Student: The target is a DNA-binding protein from Pseudomonadota, with the sequence MQNNDLPDRIPPVEVAEAAEKGLKLRAQYRRGGTMVGVARARDLKNRKNISEQTIRRMVSYFARHKVDKRAENFGDDENPSTGYIAWLLWGGDAGQKWAEQHKKAMEKAKNEARMRRYKHPHSGSSASP

The starting minibinder is MTYEEAKEKFIKILKEEGLISAENIETNFDADKAEEYLDKFLESVGLELDEADQEDLLDEAVEEIEKEQ

Folding the sequences together gives this model.
């Protein structure tokens, strides 16, 4: 299905590249992320169509874990923090932007559908006496 | 239902559906499918968790299975 603002949820190349980098760093340093993060990274790296529910979880992940960016080793490819590796597994900054754009588009589409269905603002009894 | 009760029940679902086992967790775990099952489970029991708590519940459930060996 295609909406005016909801394209297929295929990760862009930069998101796939971030996820692949996360997997490589995790393998090299043997730290960072959970098995959920690893499986997420595989799907992003392989550019699979990502479900709406997963888009919402990505947005939630990035919002919750953005404090990890304050770690001294965040962004350090030669001594990566566990939070940096996990961030990359979920698609990195590119993944954050991509998921937020999709969440916004999905919510816009739902609001427009709800408004089109709103033909009888008083279906059922009115609250006025 | 409490968070801990939900986690225990969800761990059983992950195992029963064959989504995860301690022996194959790095190769066979399908997170997109597991998240699908989580959504259906939470709806079925009427438990409202925000997305961060849902993330925690899933990560903790998978981690507990991993630790069981």
């Amino acid at each position: 299905m295609q909406n005016n603002d909801l394209p297929d949820r295929i990760p862009p190349v930069e998101v796939a590249e971030a996820a692949e980098k996360g997997l490589k760093l995790r393998a090299q340093y043997r730290r960072g992320g959970t098995m959920v993060g690893v499986a997420r990274a595989r799907d992003l790296k392989n550019r699979k169509n990502i479900s709406e529910q997963t888009i919402r979880r990505m947005v939630s992940y990035f919002a919750r874990h953005k404090v990890d960016k304050r770690a001294e080793n965040f962004g350090d490819d030669e001594n990566p923090s566990t939070g940096y590796i996990a961030w990359l597994l979920w698609g990195g900054d590119a993944g954050q932007k991509w998921a937020e754009q999709h969440k916004k588009a999905m919510e816009k589409a739902k609001n427009e559908a709800r408004m089109r269905r709103y033909k009888h603002p008083h279906s059922g009894s009115s609250a006025s006496p | 239902m409490t968070y801990e009760e939900a986690k225990e029940k969800f761990i059983k679902i992950l195992k029963e559906e064959g989504l995860i086992s301690a022996e194959n967790i790095e190769t066979n775990f399908d997170a997109d499918k597991a998240e699908e099952y989580l959504d259906k489970f939470l709806e079925s029991v009427g438990l409202e968790l925000d997305e961060a708590d849902q993330e925690d519940l899933l990560d903790e459930a998978v981690e507990e299975i991993e630790k069981e060996q």

None of these binders has been made or tested, so every structure and binding effect is a prediction.

The first mutation is Ala31→Ser in the binder's second helix, where alanine grazes the target's Val36, Ala39 and Arg40. How would you describe its impact on binding?

Tutor: Strongly negative, most likely. The mutant has no reliable predicted placement on the target. A hydroxyl may be unwelcome beside those nonpolar groups, and serine also favours helices less. The starting design remains the incumbent, our best so far.

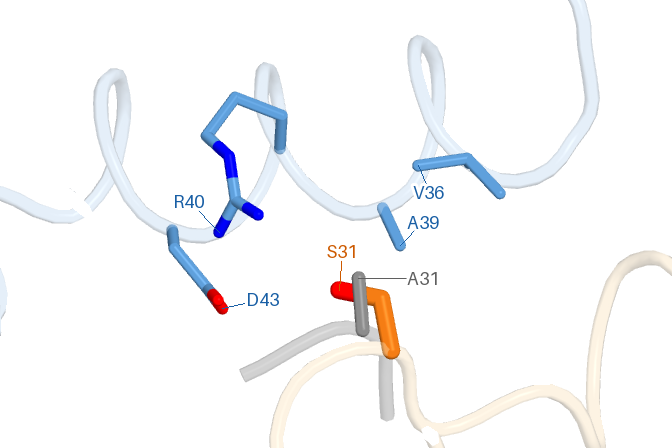
Ala31→Ser is shown with the old side chain gray, the new one orange, and target Val36, Ala39, Arg40 and Asp43 blue. Throughout, dashed lines are the polar contacts of just the one model drawn; only those that persist from model to model count as bonds in the text.

Student: The binder's loop residue Glu26 rests against target Met35 and makes a backbone hydrogen bond to target Arg42. How would you characterise the impact of Glu26→Gly on the bound state?

Tutor: It is predicted to be greatly destabilised, and no convincing complex emerges. Glycine removes the side chain and may leave the loop too flexible.

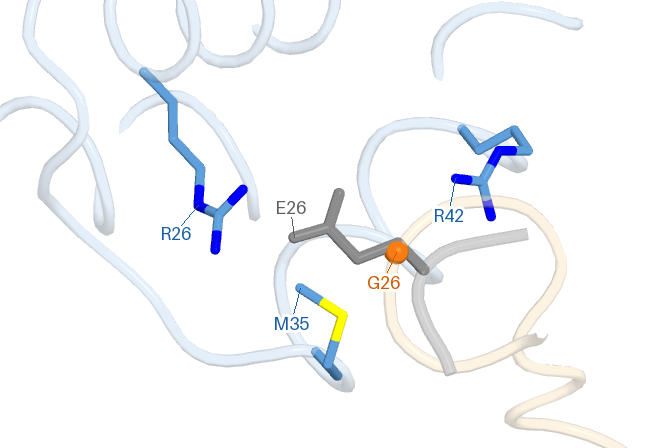
Glu26→Gly is shown with target Arg26, Met35 and Arg42.

Student: In the binder's second helix, Glu35 forms a salt bridge with the target's Arg40, hydrogen-bonds to its Thr54 and leans on its Arg57. Suppose Glu35→Gln were introduced. What would happen to binding?

Tutor: It would likely improve, making this mutant the incumbent. Glutamine keeps only the Arg57 contact, so the contacts don't explain the gain. Perhaps glutamate holds its charge in an awkward place.

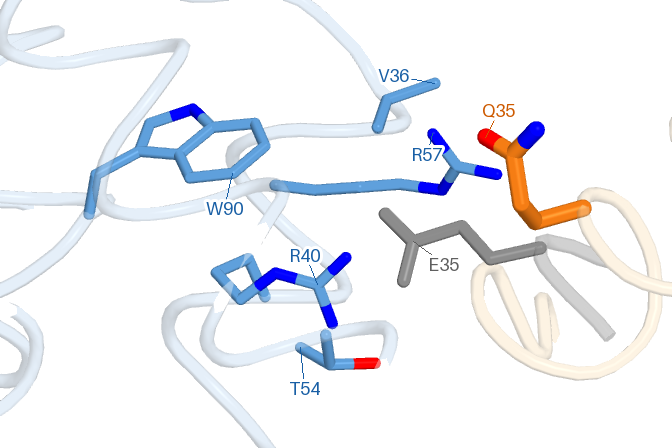
Glu35→Gln is shown with target Arg40, Thr54 and Arg57.

Student: That Gln35 touches target Arg57, while the binder's neighbouring Glu36 has no lasting contact. How would Gln35→Asp with Glu36→Lys change the interaction?

Tutor: They are predicted to strengthen it, and both are carried forward. Asp35 forms salt bridges with the target's Arg40 and Arg57 and a hydrogen bond to its Thr54, while Lys36 lies against its Ser51. The binder's Asp32 also gains hydrogen bonding to Ser51, giving up a salt bridge with Arg40. The shorter aspartate may place its charge better between the arginines, though either mutation could be responsible.

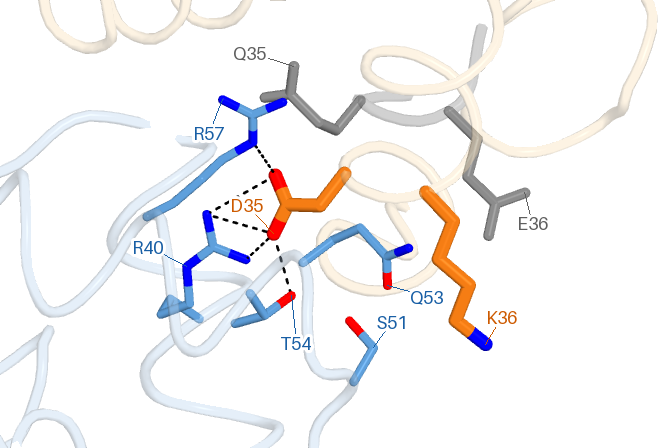
Gln35→Asp and Glu36→Lys are shown with target Arg40, Ser51, Thr54 and Arg57.

Student: Glu63, in the binder's third helix, makes no consistent target contact. How does Glu63→Asp alter recognition?

Tutor: Predicted recognition worsens, so the incumbent stays. Aspartate makes no consistent contact either, leaving the result unexplained by the interface.

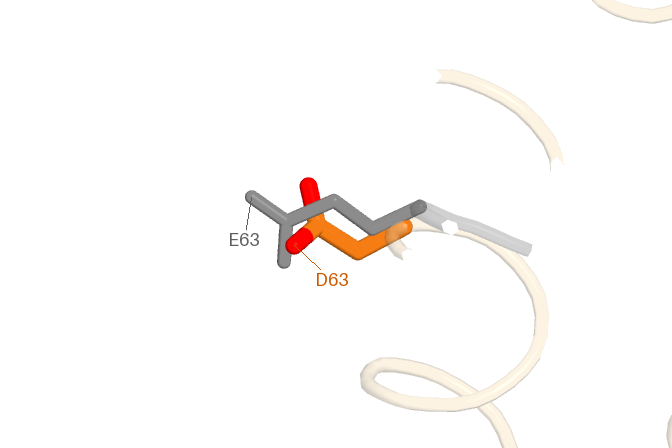
Glu63→Asp is shown with no target residue near enough to draw.

Student: The binder's Glu26 meets target Met35 and Arg42, and its Asp35 engages target Arg40, Thr54 and Arg57. In its third helix, Gln54 hydrogen-bonds to target Arg57 and Glu55 pairs with target Arg64. Predict the combined consequence of Glu26→Asp, Asp35→Glu, Gln54→Asp and Glu55→Asp for engagement.

Tutor: Probably much weaker engagement, with no dependable bound arrangement. All the new residues are acidic, which suggests that negative charge alone is not enough for this arginine-rich surface. Reach may matter too, but no single mutation can be blamed.

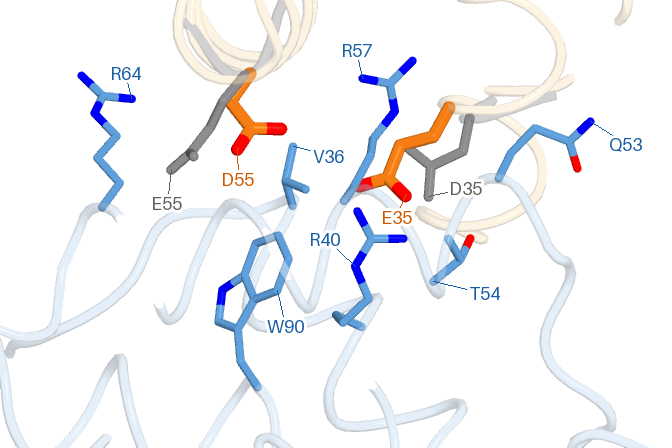
Asp35→Glu and Glu55→Asp are laid onto the earlier design's pose, with target Arg40, Thr54, Arg57 and Arg64.

Student: In the incumbent, Ala31 sits against target Ala39. How would you describe the impact of Ala31→Glu on binding?

Tutor: Very negative, most likely. The mutant cannot be placed on the target with any certainty. Even with target Arg40 nearby, a long charged side chain seems unsuitable, and together with serine this suggests a snug, nonpolar spot.

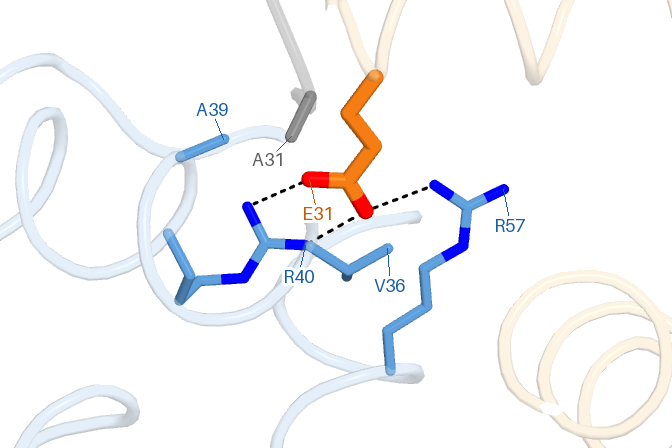
Ala31→Glu is shown with target Val36, Ala39, Arg40 and Arg57.

Student: Take Tyr3→Phe in the binder's first helix, Leu47→Met and Glu48→Pro in a loop, and Gln54→Ala. Of the old residues, only Gln54 consistently meets the target, touching and hydrogen-bonding to its Arg57. How would you characterise their impact on the bound state?

Tutor: The modelled bound state is stabilised, and this mutant becomes the incumbent. Ala54 only brushes Arg57, and the other new residues have no lasting contact. The binder's Glu55 switches its salt bridge from target Arg64 to Arg40 and settles against target Trp90. A smaller residue 54 might allow that shift, or proline might stiffen the loop, but their contributions cannot be separated.

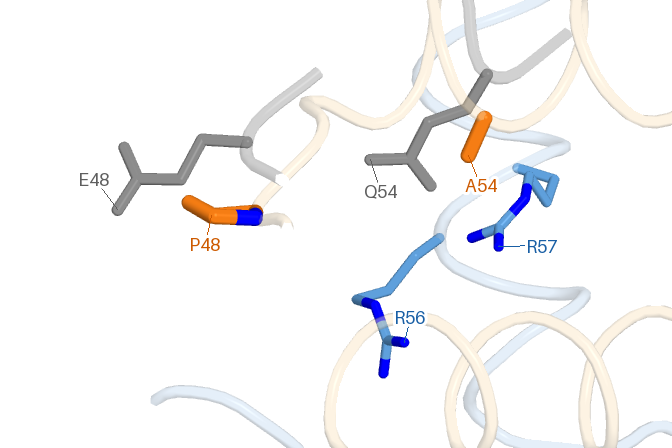
Gln54→Ala and Glu48→Pro are shown with target Arg56 and Arg57.

Student: Asp39, in the binder's second helix, touches the target's Gln53 and forms salt bridges with its Arg56 and Arg57. Suppose Asp39→Glu were introduced. What would happen to binding?

Tutor: It would probably weaken, so Asp39 stays. Glutamate loses those salt bridges and only skims Gln53, while the binder's Lys36 leaves target Ser51. The extra methylene seems to carry the charge past its partners.

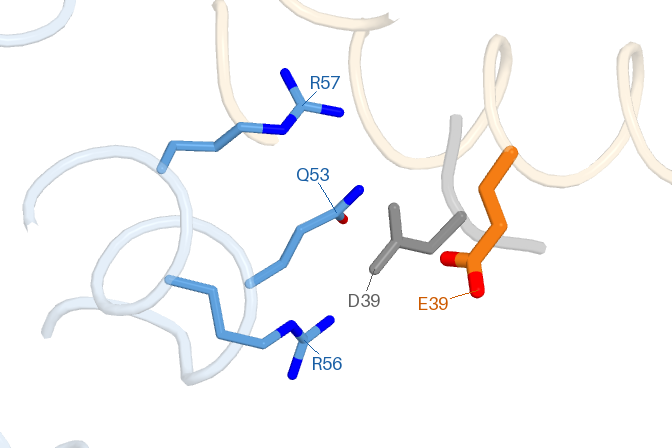
Asp39→Glu is shown with target Gln53, Arg56 and Arg57.

Student: The binder's loop residue Phe29 covers target Val36 and Ala39, with a backbone hydrogen bond to target Arg42. Its third-helix Ala52 touches target Arg64. How do Phe29→Val and Ala52→Thr alter recognition?

Tutor: Recognition is predicted to worsen sharply, leaving no trustworthy complex. Valine may be too short to cover the hydrophobic patch, or branched threonine may disturb the helix. This mutant cannot tell us which.

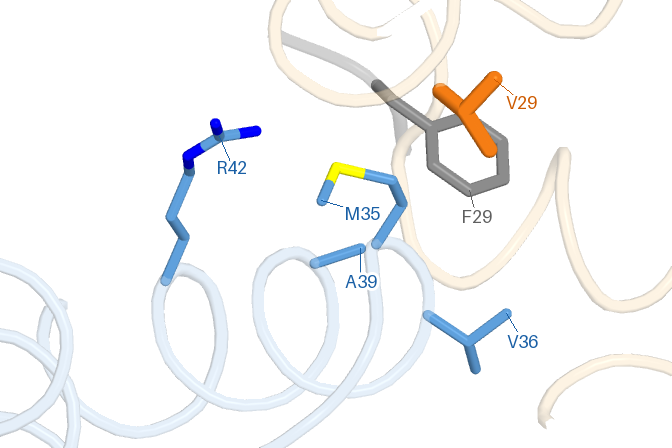
Phe29→Val is shown with target Met35, Val36, Ala39 and Arg42.

Student: The binder's Asp35 bridges the target's Arg40 and Arg57 and hydrogen-bonds to its Thr54. Predict the consequence of Asp35→Glu alone for engagement.

Tutor: Probably far weaker engagement. Glutamate still pairs with those arginines, but the Thr54 bond goes, as does the salt bridge from binder Glu55 to target Arg40. Since glutamine is similar in length and also fares better than glutamate, the likely problem is a charge held too far out.

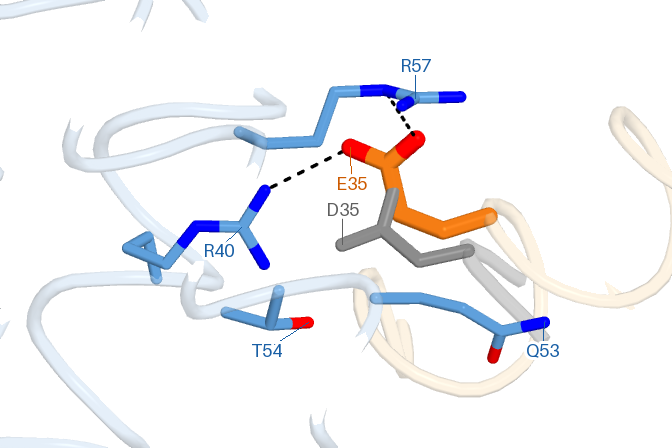
Asp35→Glu is shown with target Arg40, Gln53, Thr54 and Arg57.

Student: The present incumbent's Glu63 still has no regular partner on the target. How would Glu63→Asp change the interaction in this background?

Tutor: It likely wouldn't change it much, and the incumbent stands. Asp63 finds no partner either, although binder Ile25 regains a contact with target Met35. The contacts don't establish why the earlier penalty disappears.

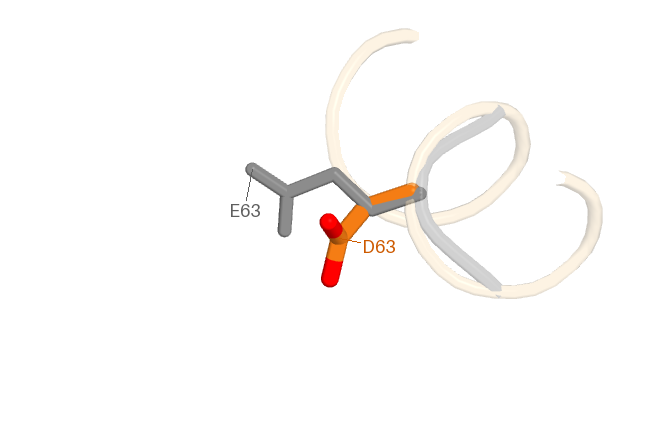
Glu63→Asp is shown without target residues, none being close enough to draw.

Student: Ile20 lies in a binder loop without a persistent target contact. How does Ile20→Ala alter recognition?

Tutor: Predicted recognition is essentially unchanged, and the mutation is not kept. Alanine likewise stays off the target, while binder Phe29 loses its contact with target Val36. Bulk at position 20 appears to matter little.

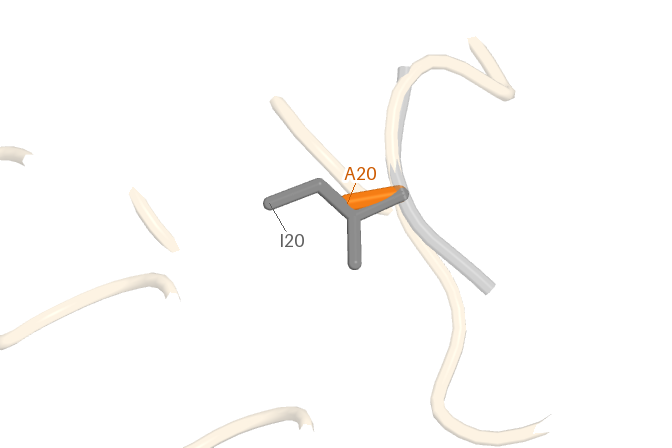
Ile20→Ala is shown with no target residue within drawing range.

Student: Leu38, in the binder's second helix, only just reaches target Arg57. Predict the consequence of Leu38→Lys for engagement.

Tutor: Probably much weaker engagement, with no credible binding geometry. Lysine would bring positive charge near the arginine, and leucine may also help hold the binder's helices together.

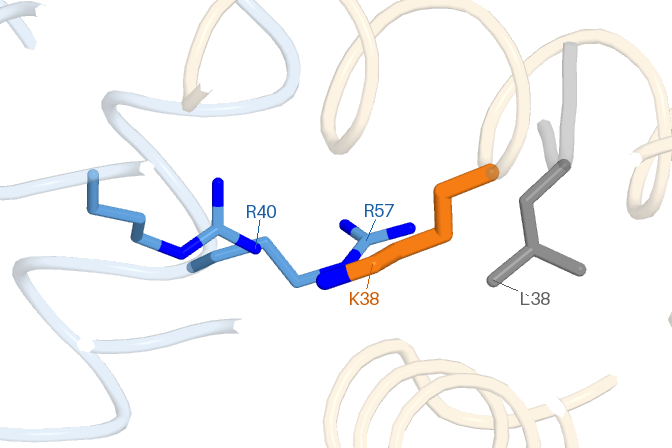
Leu38→Lys is laid onto the earlier design's pose, with target Arg40 and Arg57.

Student: Glu51, in the binder's third helix, forms salt bridges with target Arg56 and Arg57 and lies against target Ser60. How would you describe the impact of Glu51→Thr on binding?

Tutor: Strongly negative, most likely. Threonine touches Arg57 and Ser60 but cannot form salt bridges, and binder Asp39 loses its own to Arg56. A new pairing of binder Asp56 with target Arg64 apparently cannot replace an acid here.

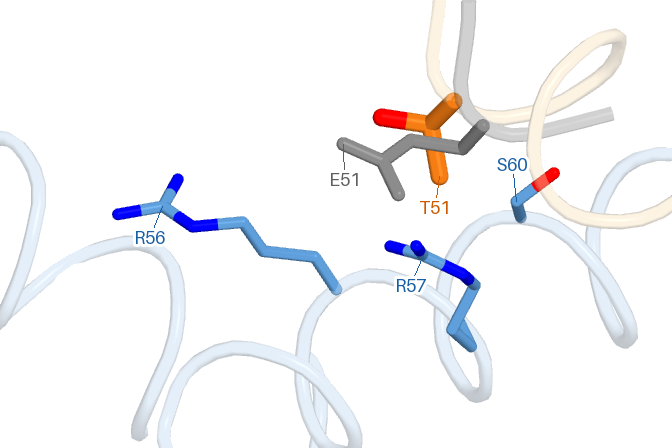
Glu51→Thr is shown with target Arg56, Arg57 and Ser60.

Student: The incumbent's Ala31 now rests on target Arg40. How would you characterise the impact of Ala31→Leu on the bound state?

Tutor: It is predicted to be greatly destabilised. Leucine touches target Ala39 and Arg40, but binder Phe29 loses its backbone hydrogen bond to target Arg42, and binder Asp32 loses its bond to the backbone of target Ser51. The bulk probably displaces its neighbours. With serine and glutamate also faring poorly, this position seems to need something both small and nonpolar.

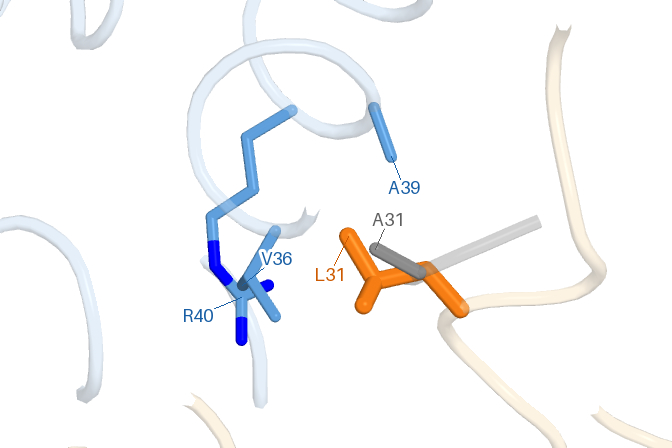
Ala31→Leu is shown with target Val36, Ala39 and Arg40.

Student: Which design comes out best overall?

Tutor: The incumbent carrying Tyr3→Phe, Glu35→Asp, Glu36→Lys, Leu47→Met, Glu48→Pro and Gln54→Ala. It is predicted to bind far better than the start, with a confidently modelled interface. Its sequence is MTFEEAKEKFIKILKEEGLISAENIETNFDADKADKYLDKFLESVGMPLDEADAEDLLDEAVEEIEKEQ

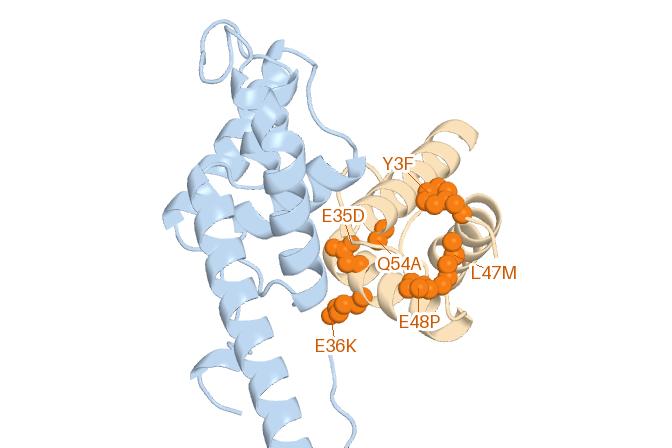
The whole final complex is shown with the target pale blue, the binder pale orange, and side chains that differ from the start as orange spheres.

Student: What does this target want from a binder?

Tutor: The predictions favour acids of the proper reach facing the target's Arg40, Arg56 and Arg57. On the binder, that means short aspartates at 35 and 39 and glutamate at 51, with Glu55 also reaching target Arg40 and Trp90. They favour a small, nonpolar alanine at 31, beside the binder loop whose backbone bonds to target Arg42, and beside Asp32, which bonds to target Ser51 and Thr54.

The binder's Phe29, Leu58 and Val62 give hydrophobic cover to target Val36, and its Asp59 bonds to target Thr34, although no mutant isolates their value.

The predictions argue against lengthening the binder's acids at 35 and 39, removing the charge at 51, adding bulk or polarity at 31, or placing glycine at 26 or lysine at 38. They favour keeping even lightly touching residues such as Ala31 and Leu38, and judging each charge by where its side chain puts it.